The target is a YheC/D-like ATP-grasp protein from Bacillales.

Target sequence: MTRYVGSKWKKTAALMRERELSEYVPETAQLSKSSLHSLLRKYEMVYVKPVVGMHGNGVMRVERTTAGYQFQSQDRIRSFTHFDDMYRSILVQTRKKRYLVQKGIRLLKHNGRRFDIRVMAQYSPNRQWETTGIIGRVAAKNRIVTNFHGGGKLVAASRLLAEHTNYVYPKLHSLSKLGVKAGKAMQQAFPGVYEIGLDVALDQSLRLWILEVNTSPDPYVFKKLPDKTIFKRIMRYAKMYPKKRA

Starting binder sequence: MVTLEKSFEQLKDPKMSIAKSLEILEQVILKGTDKELIKAFKNFEKKYPNSKNKEVKDFKKFIEKLEKKQ

Structure prediction before any mutation:
């Protein structure tokens, strides 16, 4: 059984402590009026996310516009002339739960829909971290989240990459190395973590960004790949994790 | 499940298609060290020297850059 770690804040901090990973982490702060205003001024688009949560629930895409400000929750967009009015509306949406604000990465698109890349990494029977799967996740129309449970579509990562770059194999190689490094970092910070799922974005300059680390990722998304040995390997490794001590 | 050793043997098979070989090479990206990946591609290249296939050419360029960093 692998350990679940729910705090996005703590997981982000663990990535930031590693020099080889910190460059892949978008600037992140705990949500406040001042932090939202500051990051929105700096980056013009940010994501506001619950510290604890899953399936993209509660995620808001917040943006400066020429007429003021807006945020999107699910498929609904609300617009505001004044920052303070938007911030009050965001606070209502948070329902007094803790949130973070993070530099927004303008996701690349497949057929007009945003996508990211899920990277699966696992602690192997040989006591080494391995990237065991890479798959593309394409958001539902007009949605800001890409997960399969949010109505998204699964697409081979190489196919999505080939639409945007001639450097597909270098990107797959970088994604694979990122999975291993992040897995080691999560396990070191949180003893008992034996698997992770990274949500990785490419920006318009084709740089990689870690949007989120999941410590109990859904392996069944990889069952959809034509190569059935990928899912079989993932499940075999999951059966062989070290036993947790009391 | 395909071990790294099995991947090397499969890449030596002269009957294996380019498409299947590229799938195996992608798995080596996930499973192997950079040195092992370079070796795997060299074994593949022996079967298809001077391929005009775009994906093979792209993979070759990637391997050449990887070799320079060794």
């Amino acid at each position: 059984m692998t350990r679940y770690v729910g705090s996005k804040w703590k997981k982000t901090a663990a990535l930031m402590r590693e020099r080889e990973l910190s460059e892949y982490v978008p600037e992140t702060a705990q949500l406040s009026k001042s932090s939202l205003h500051s990051l929105l001024r700096k980056y013009e688009m940010v994501y506001v996310k619950p510290v604890v949560g899953m399936h993209g629930n509660g995620v808001m895409r917040v943006e400066r516009t020429t007429a003021g400000y807006q945020f999107q929750s699910q498929d609904r967009i609300r617009s505001f002339t004044h920052f303070d009015d938007m911030y009050r509306s965001i606070l209502v949406q948070t329902r007094k739960k803790r949130y973070l604000v993070q530099k927004g990465i303008r996701l690349l698109k497949h057929n007009g829909r945003r996508f990211d890349i899920r990277v699966m990494a696992q602690y192997s029977p040989n006591r080494q971290w391995e990237t065991t799967g890479i798959i593309g996740r394409v958001a539902a129309k007009n949605r800001i989240v890409t997960n399969f449970h949010g109505g998204g579509k699964l697409v081979a990562a190489s196919r999505l990459l080939a639409e945007h770059t001639n450097y597909v194999y270098p990107k797959l190689h970088s994604l694979s190395k990122l999975g291993v490094k992040a897995g080691k970092a999560m396990q070191q910070a949180f003893p008992g973590v034996y698997e992770i799922g990274l949500d990785v974005a490419l920006d318009q300059s084709l740089r990689l960004w870690i949007l989120e680390v999941n410590t109990s990722p859904d392996p069944y998304v990889f069952k959809k790949l034509p190569d059935k040995t990928i899912f079989k390997r993932i499940m075999r490794y999951a059966k062989m994790y070290p036993k947790k001590r009391a | 499940m395909v071990t790294l050793e099995k991947s090397f043997e499969q890449l030596k098979d002269p009957k294996m298609s380019i498409a299947k070989s590229l799938e195996i090479l992608e798995q080596v990206i996930l499973k192997g060290t950079d040195k092992e990946l370079i070796k795997a591609f060299k074994n593949f290249e022996k079967k298809y020297p001077n391929s005009k296939n775009k994906e093979v050419k792209d993979f070759k360029k990637f391997i050449e850059k990887l070799e320079k960093k060794q």

All structures and binding outcomes described here are predictions from a model, not measurements.

## Variant 1: E26H and F62Y

The binder edits E26H, in helix 2, and F62Y, in helix 4, are together predicted to be severely damaging. In the starting design, E26 rests against the target's Y169 and L172, while F62 covers its Y169, P170 and H173. The model cannot place the edited binder reliably, so there are no new contacts to read. Either the lost negative charge or the added hydroxyl could be responsible, and the starting design remains the best so far.

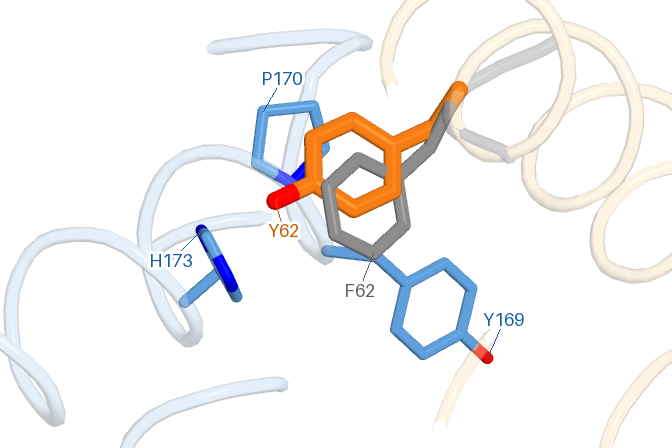
F62Y beside target Y169, P170 and H173, overlaid on the earlier pose, with the old side chain gray, the new one orange and target residues blue. The close-ups each come from a single predicted structure, whose polar contacts are dashed; the text counts only contacts that most of the models share.

## Variant 2: I29F and D34E

With I29F in helix 2 and D34E in helix 3, the binder is far less likely to bind, by the model. I29 normally nestles against target Y169, L172 and H173, and its backbone hydrogen-bonds to S176. Binder D34 makes a hydrogen bond to target H173 and a salt bridge with K177. The variant has no dependable binding position, perhaps because larger side chains disturb a close fit. Both edits are dropped.

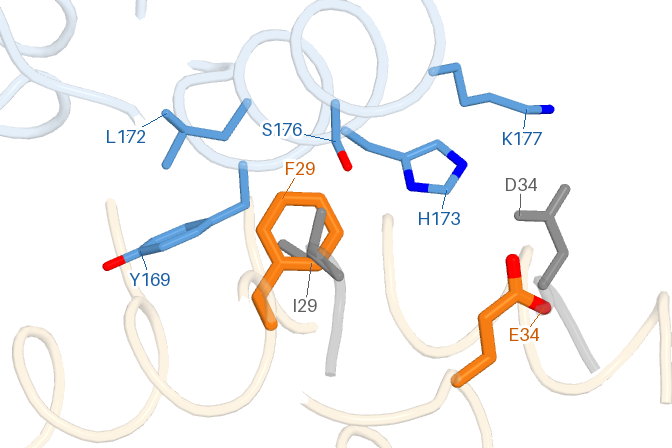
I29F and D34E with target Y169, L172, H173, S176 and K177.

## Variant 3: L30M and L66A

Pairing L30M in helix 2 with L66A in helix 4 is computed to be strongly unfavorable. Binder L30 lies against I134 on a target strand, whereas L66 only grazes target H173. After the edits, the binder's placement is uncertain. Flexible methionine may fit the strand less well than leucine, or the small alanine may loosen the binder's own packing. Neither is kept.

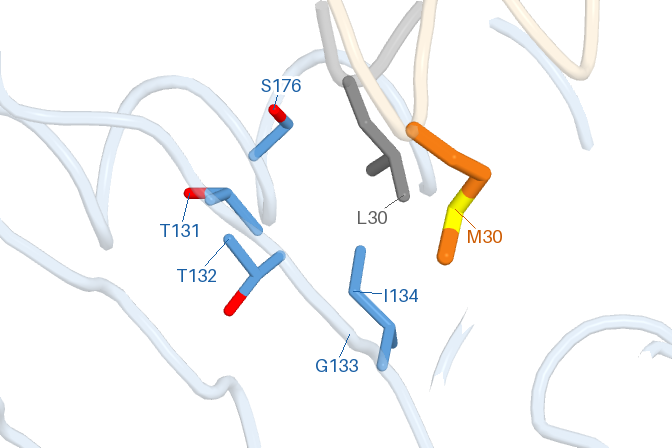
L30M beside target T131, T132, G133, I134 and S176.

## Variant 4: A19E and K31E

A19E and K31E, both in binder helix 2, are predicted to be highly advantageous. K31 only brushes the target's R233, a fellow positive charge, but E31 settles against that arginine and forms a salt bridge. Next door, binder L30 gains contact with target G133. Position 19 has no consistent partner before or after the edit.

Turning repulsion into attraction is a plausible explanation, although the pairing leaves each edit's share unknown. This variant becomes the best design so far, and both edits carry forward.

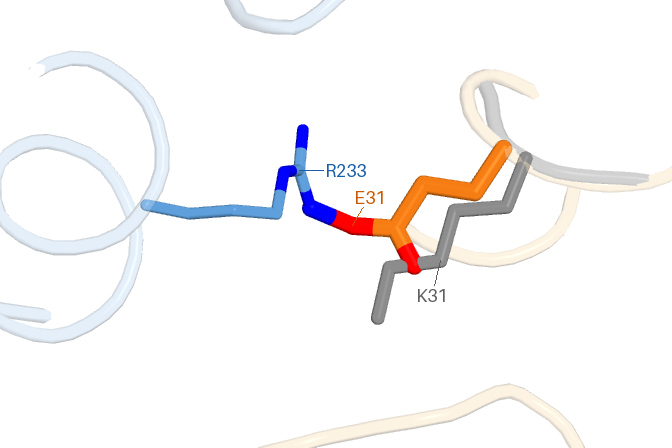
K31E beside target R233.

## Variant 5: E31D and K54L

The model rates a binder with E31D in helix 2 and K54L in helix 4 as much less likely to bind. In the best design so far, E31 pairs with target R233, and K54 makes only glancing contact with N166 in a target loop. No trustworthy complex emerges for the variant. Aspartate keeps the charge but is one carbon shorter, so it may not reach the arginine, while leucine puts a greasy group where a charge used to be. Both edits are discarded.

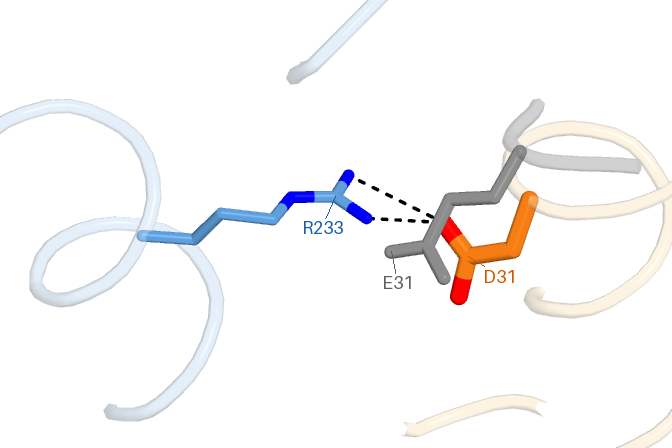
E31D beside target R233.

## Variant 6: S51L

A single edit in a binder loop, S51L, is predicted to be very damaging. The serine has no lasting contact with the target, yet with leucine there the model cannot settle on a binding position. The contacts do not explain this. Small polar residues often stabilize turns, so the edit may upset the binder's own shape. S51 stays.

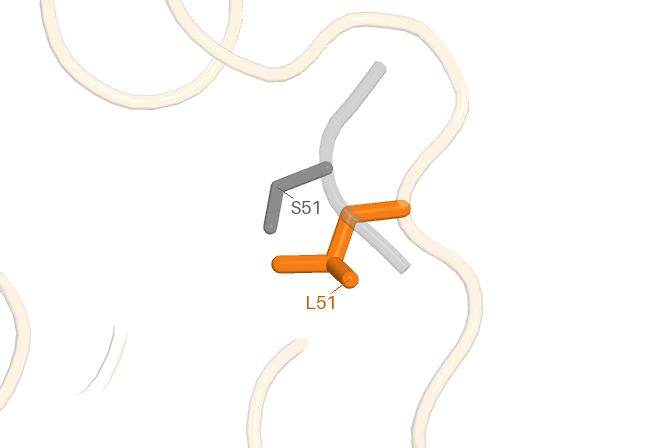
S51L, with no target residue near enough to be drawn.

## Variant 7: M1F and E55L

M1F, at the binder's N-terminus, and E55L, in helix 4, are computed to be unfavorable together. M1 leans on target R236, while F1 finds no regular partner. E55 lies against target Y169, which L55 hardly reaches. The losses also spread: binder L30 lets go of target T131 and G133, and binder D58 loses Y169. Swapping in hydrophobic residues evidently does not guarantee closer packing, and the best design so far is unchanged.

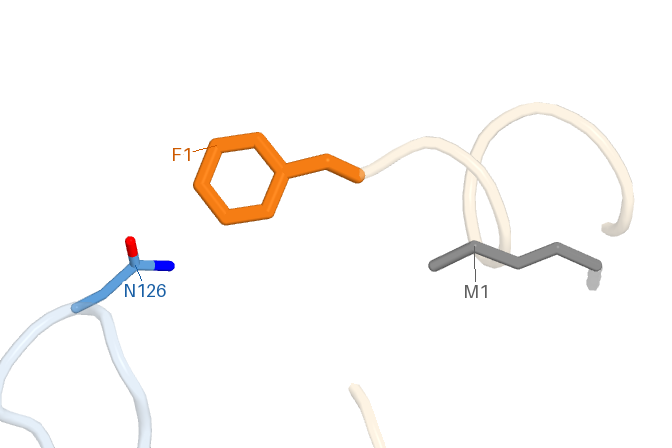
M1F near target N126, with the old binder overlaid on the new pose.

## Variant 8: L30S and F62V

L30S and F62V leave the binder far less likely to bind, according to the model. In the best design so far, L30 reaches from helix 2 to the target's T131, G133 and I134, and F62 reaches from helix 4 to Y169, P170 and H173. The variant cannot be positioned with any certainty. Both replacements are smaller, and serine is polar too, so they probably offer too little nonpolar surface to cover these patches. Neither carries forward.

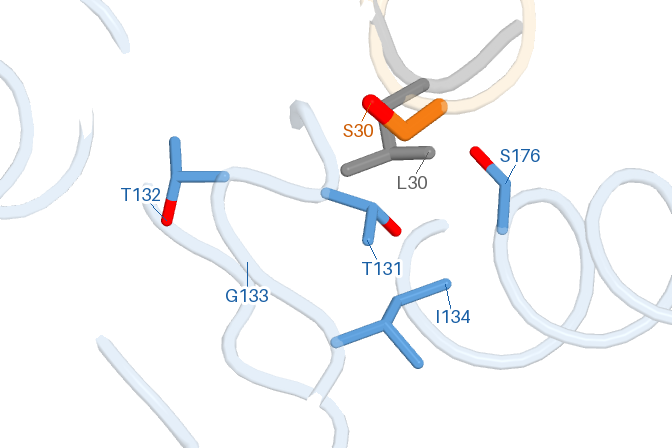
L30S overlaid on the earlier pose, with target T131, T132, G133, I134 and S176.

## Variant 9: M1K and E26Q

The combination of M1K at the N-terminus and E26Q in helix 2 is predicted to be severely damaging. Beforehand, binder M1 touches target R236, and E26 sits against target Y169 and L172. Afterward, there is no reliable interface to inspect. Lysine could repel R236, and glutamine removes a negative charge, but this variant alone cannot separate the two effects. Both edits are set aside.

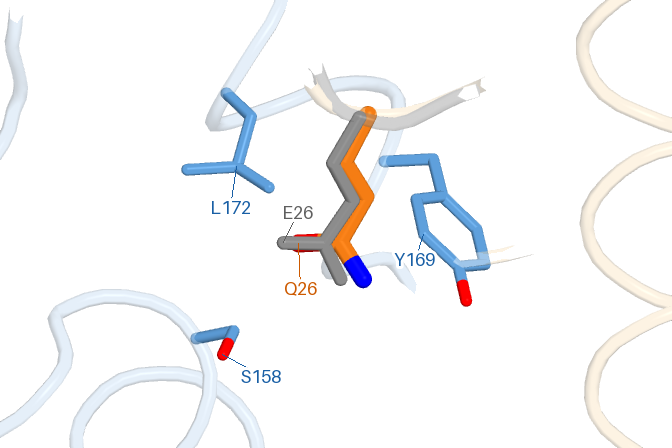
E26Q beside target S158, Y169 and L172.

## Variant 10: E26Q

On its own, E26Q is computed to be strongly unfavorable, so it does not need M1K to do harm. Glutamine is about the same size as the glutamate that rests on target Y169 and L172, yet the model again finds no convincing placement. Along with the earlier E26H variant, this suggests that the binder needs the carboxylate here, for its charge or its ability to accept hydrogen bonds. The packing contacts alone do not show why. E26 is retained.

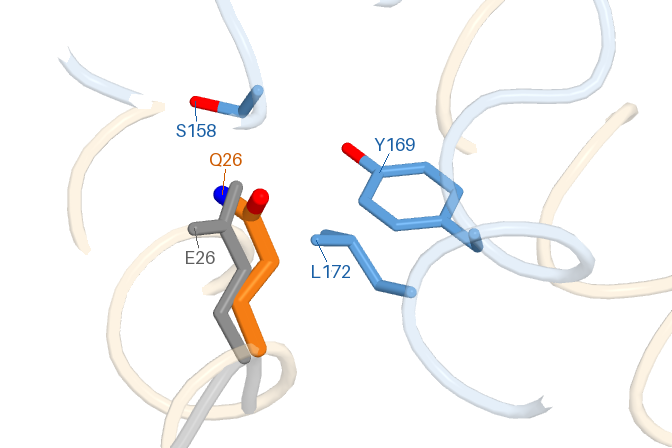
E26Q as a single edit, with target S158, Y169 and L172.

## Variant 11: L30N and F62N

Putting asparagine at two binder positions, L30N and F62N, is predicted to be highly damaging. Small polar amides replace the leucine on the target's strand and the aromatic ring on its Y169, P170 and H173, and the bound arrangement becomes uncertain. Burying an amide is costly unless it finds hydrogen-bond partners, which may be the difficulty here. The edits are not kept.

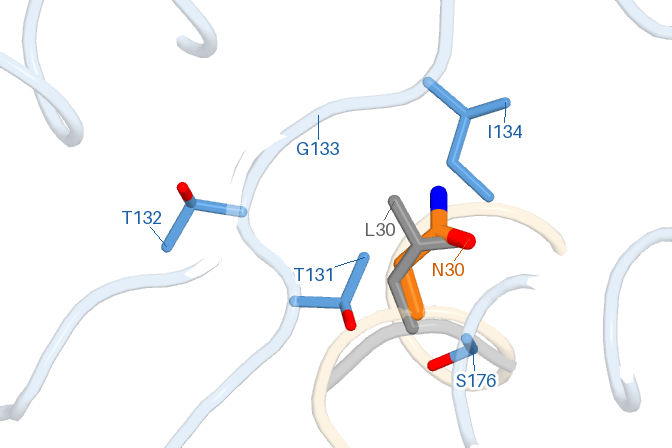
L30N overlaid on the earlier pose, beside target T131, T132, G133, I134 and S176.

## Variant 12: L30P and F62Y

By the model, a binder carrying L30P and F62Y is much less likely to bind. With no credible placement, it is impossible to say what becomes of L30's contacts with the target strand or F62's around target Y169. Proline lacks the backbone hydrogen that a helix relies on, so it may distort helix 2. However, F62Y also appears in the unfavorable first variant and could contribute. Both are dropped.

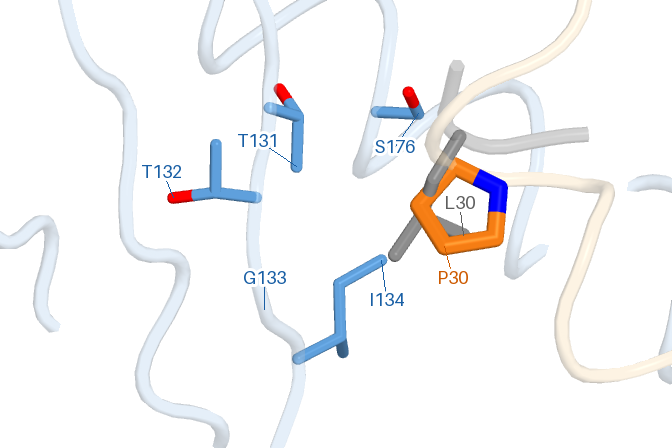
L30P with target T131, T132, G133, I134 and S176.

## Variant 13: V2T and D58K

V2T, in the binder's opening loop, and D58K, in helix 4, are computed to be favorable as a pair. Neither valine nor threonine at position 2 keeps contact with the target. K58 lies against target Y169, as D58 does before the edit, and nearby binder E55 gains a hydrogen bond to that tyrosine.

Lysine's long hydrocarbon stem may suit the aromatic ring, and its charge could help orient E55, about one helical turn away. That is an inference, since neither edit is tested alone. Both become part of the best design so far.

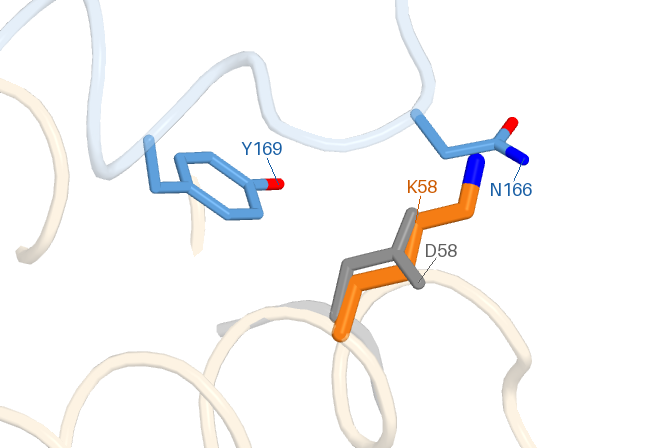
D58K beside target N166 and Y169.

## Variant 14: L30E and F62Y

L30E together with F62Y is predicted to be very damaging. Binder L30 covers target T131, G133 and I134, and F62 covers Y169, P170 and H173, but the model cannot say where their replacements would sit. A charged glutamate would have to shed water to occupy the leucine's largely nonpolar site, which is a likely cost on top of any from tyrosine. The best design so far stands.

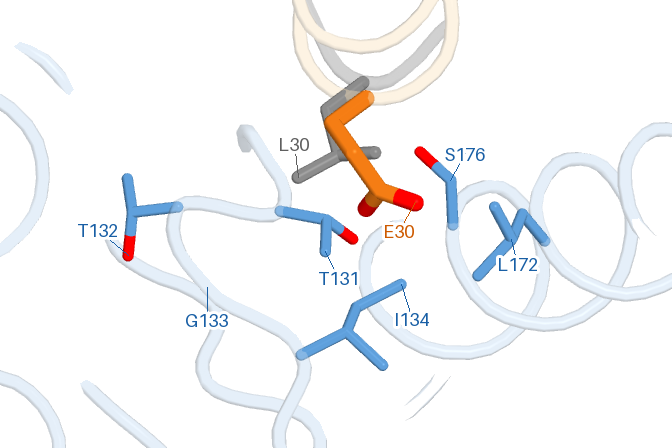
L30E overlaid on the earlier pose, with target T131, T132, G133, I134, L172 and S176.

## Variant 15: D34H and E55V

The edits D34H in helix 3 and E55V in helix 4 are computed to be deeply unfavorable. They remove two binder carboxylates with defined partners: D34 bonds to target H173 and K177, and E55 to target Y169. The resulting complex is too uncertain to interpret. Histidine cannot replace a salt bridge to lysine, and valine's side chain cannot form hydrogen bonds, so either loss could matter. Both acidic residues stay.

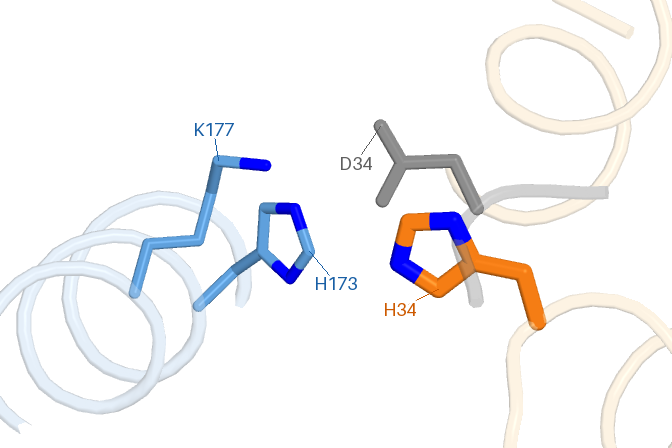
D34H beside target H173 and K177.

## Variant 16: L30I and F62Y

With L30I and F62Y, the model judges the binder far less likely to bind. Here the new contacts can be read. I30 keeps target G133 and I134, loses T131, and adds a backbone hydrogen bond to S176. Y62 retains the phenylalanine's partners and hydrogen-bonds to target H173. Elsewhere, binder E26 gains a hydrogen bond to target S158 and binder Q27 meets target I230, while binder K58 loses Y169.

The lost packing may matter, but the contacts do not readily explain so large a setback. Extra hydrogen bonds do not ensure a better prediction, and neither edit is kept.

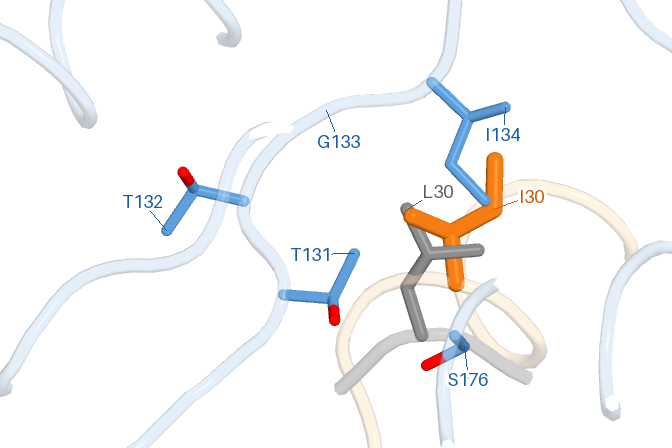
L30I beside target T131, T132, G133, I134 and S176.

## Variant 17: I18T

I18T, a lone edit in binder helix 2, is predicted to be strongly advantageous. Neither isoleucine nor threonine makes sustained contact with the target. The gains appear farther along the helix, where L22 now meets target S158 and Y169, and L25 also reaches Y169. The smaller, more polar residue may let helix 2 settle differently against the target, though the mechanism is uncertain. The edit is kept.

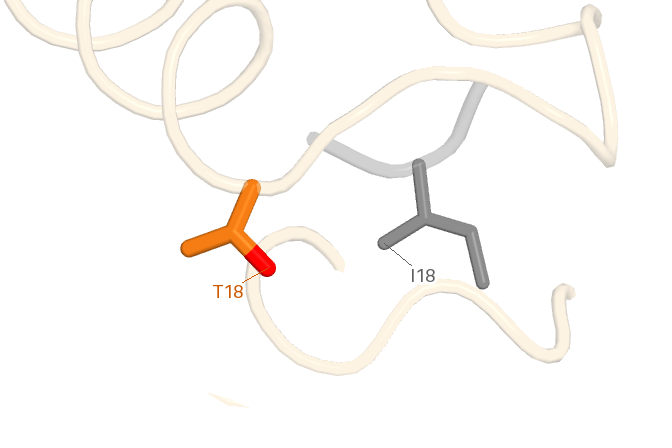
I18T with the old binder overlaid on the new pose and no target residue near enough to be drawn.

## What this target wants

Variant 17 is the best design overall. It carries V2T, I18T, A19E, K31E and D58K, and the model places it confidently and rates it far more likely to bind than the starting design.

Final binder sequence: MTTLEKSFEQLKDPKMSTEKSLEILEQVILEGTDKELIKAFKNFEKKYPNSKNKEVKKFKKFIEKLEKKQ

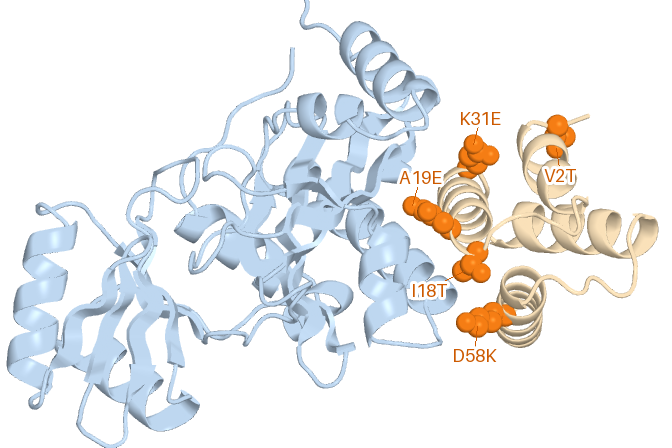
The whole final complex, with the target pale blue, the binder pale orange and side chains that differ from the start as orange spheres.

The predictions favor a binder that surrounds the target's Y169. Binder L22, L25 and I29 approach it from helix 2, and E55, K58, F59 and F62 from helix 4, with E55 supplying a hydrogen bond. I29 and F62 extend that nonpolar cover toward target H173, while L30 lies on G133 and I134 in the target strand. Isoleucine at 29, leucine at 30 and phenylalanine at 62 are the choices to keep, with the caveat that their alternatives are only ever tried in pairs.

Around this center, the predictions favor acidic binder residues. E26 hydrogen-bonds to target S158, D34 engages H173 and K177, and E19 now forms a salt bridge with R159. E31 is retained too, although its earlier bridge to target R233 is not among the final contacts.

The edits to avoid, by the model, are neutralizing E26, putting leucine in the loop at 51 and, less certainly, replacing D34 or placing small, polar or helix-breaking residues at the hydrophobic anchors. Positions that do not touch the target deserve attention as well: at both 18 and 51, the predictions favor a small polar side chain over a larger hydrophobic one.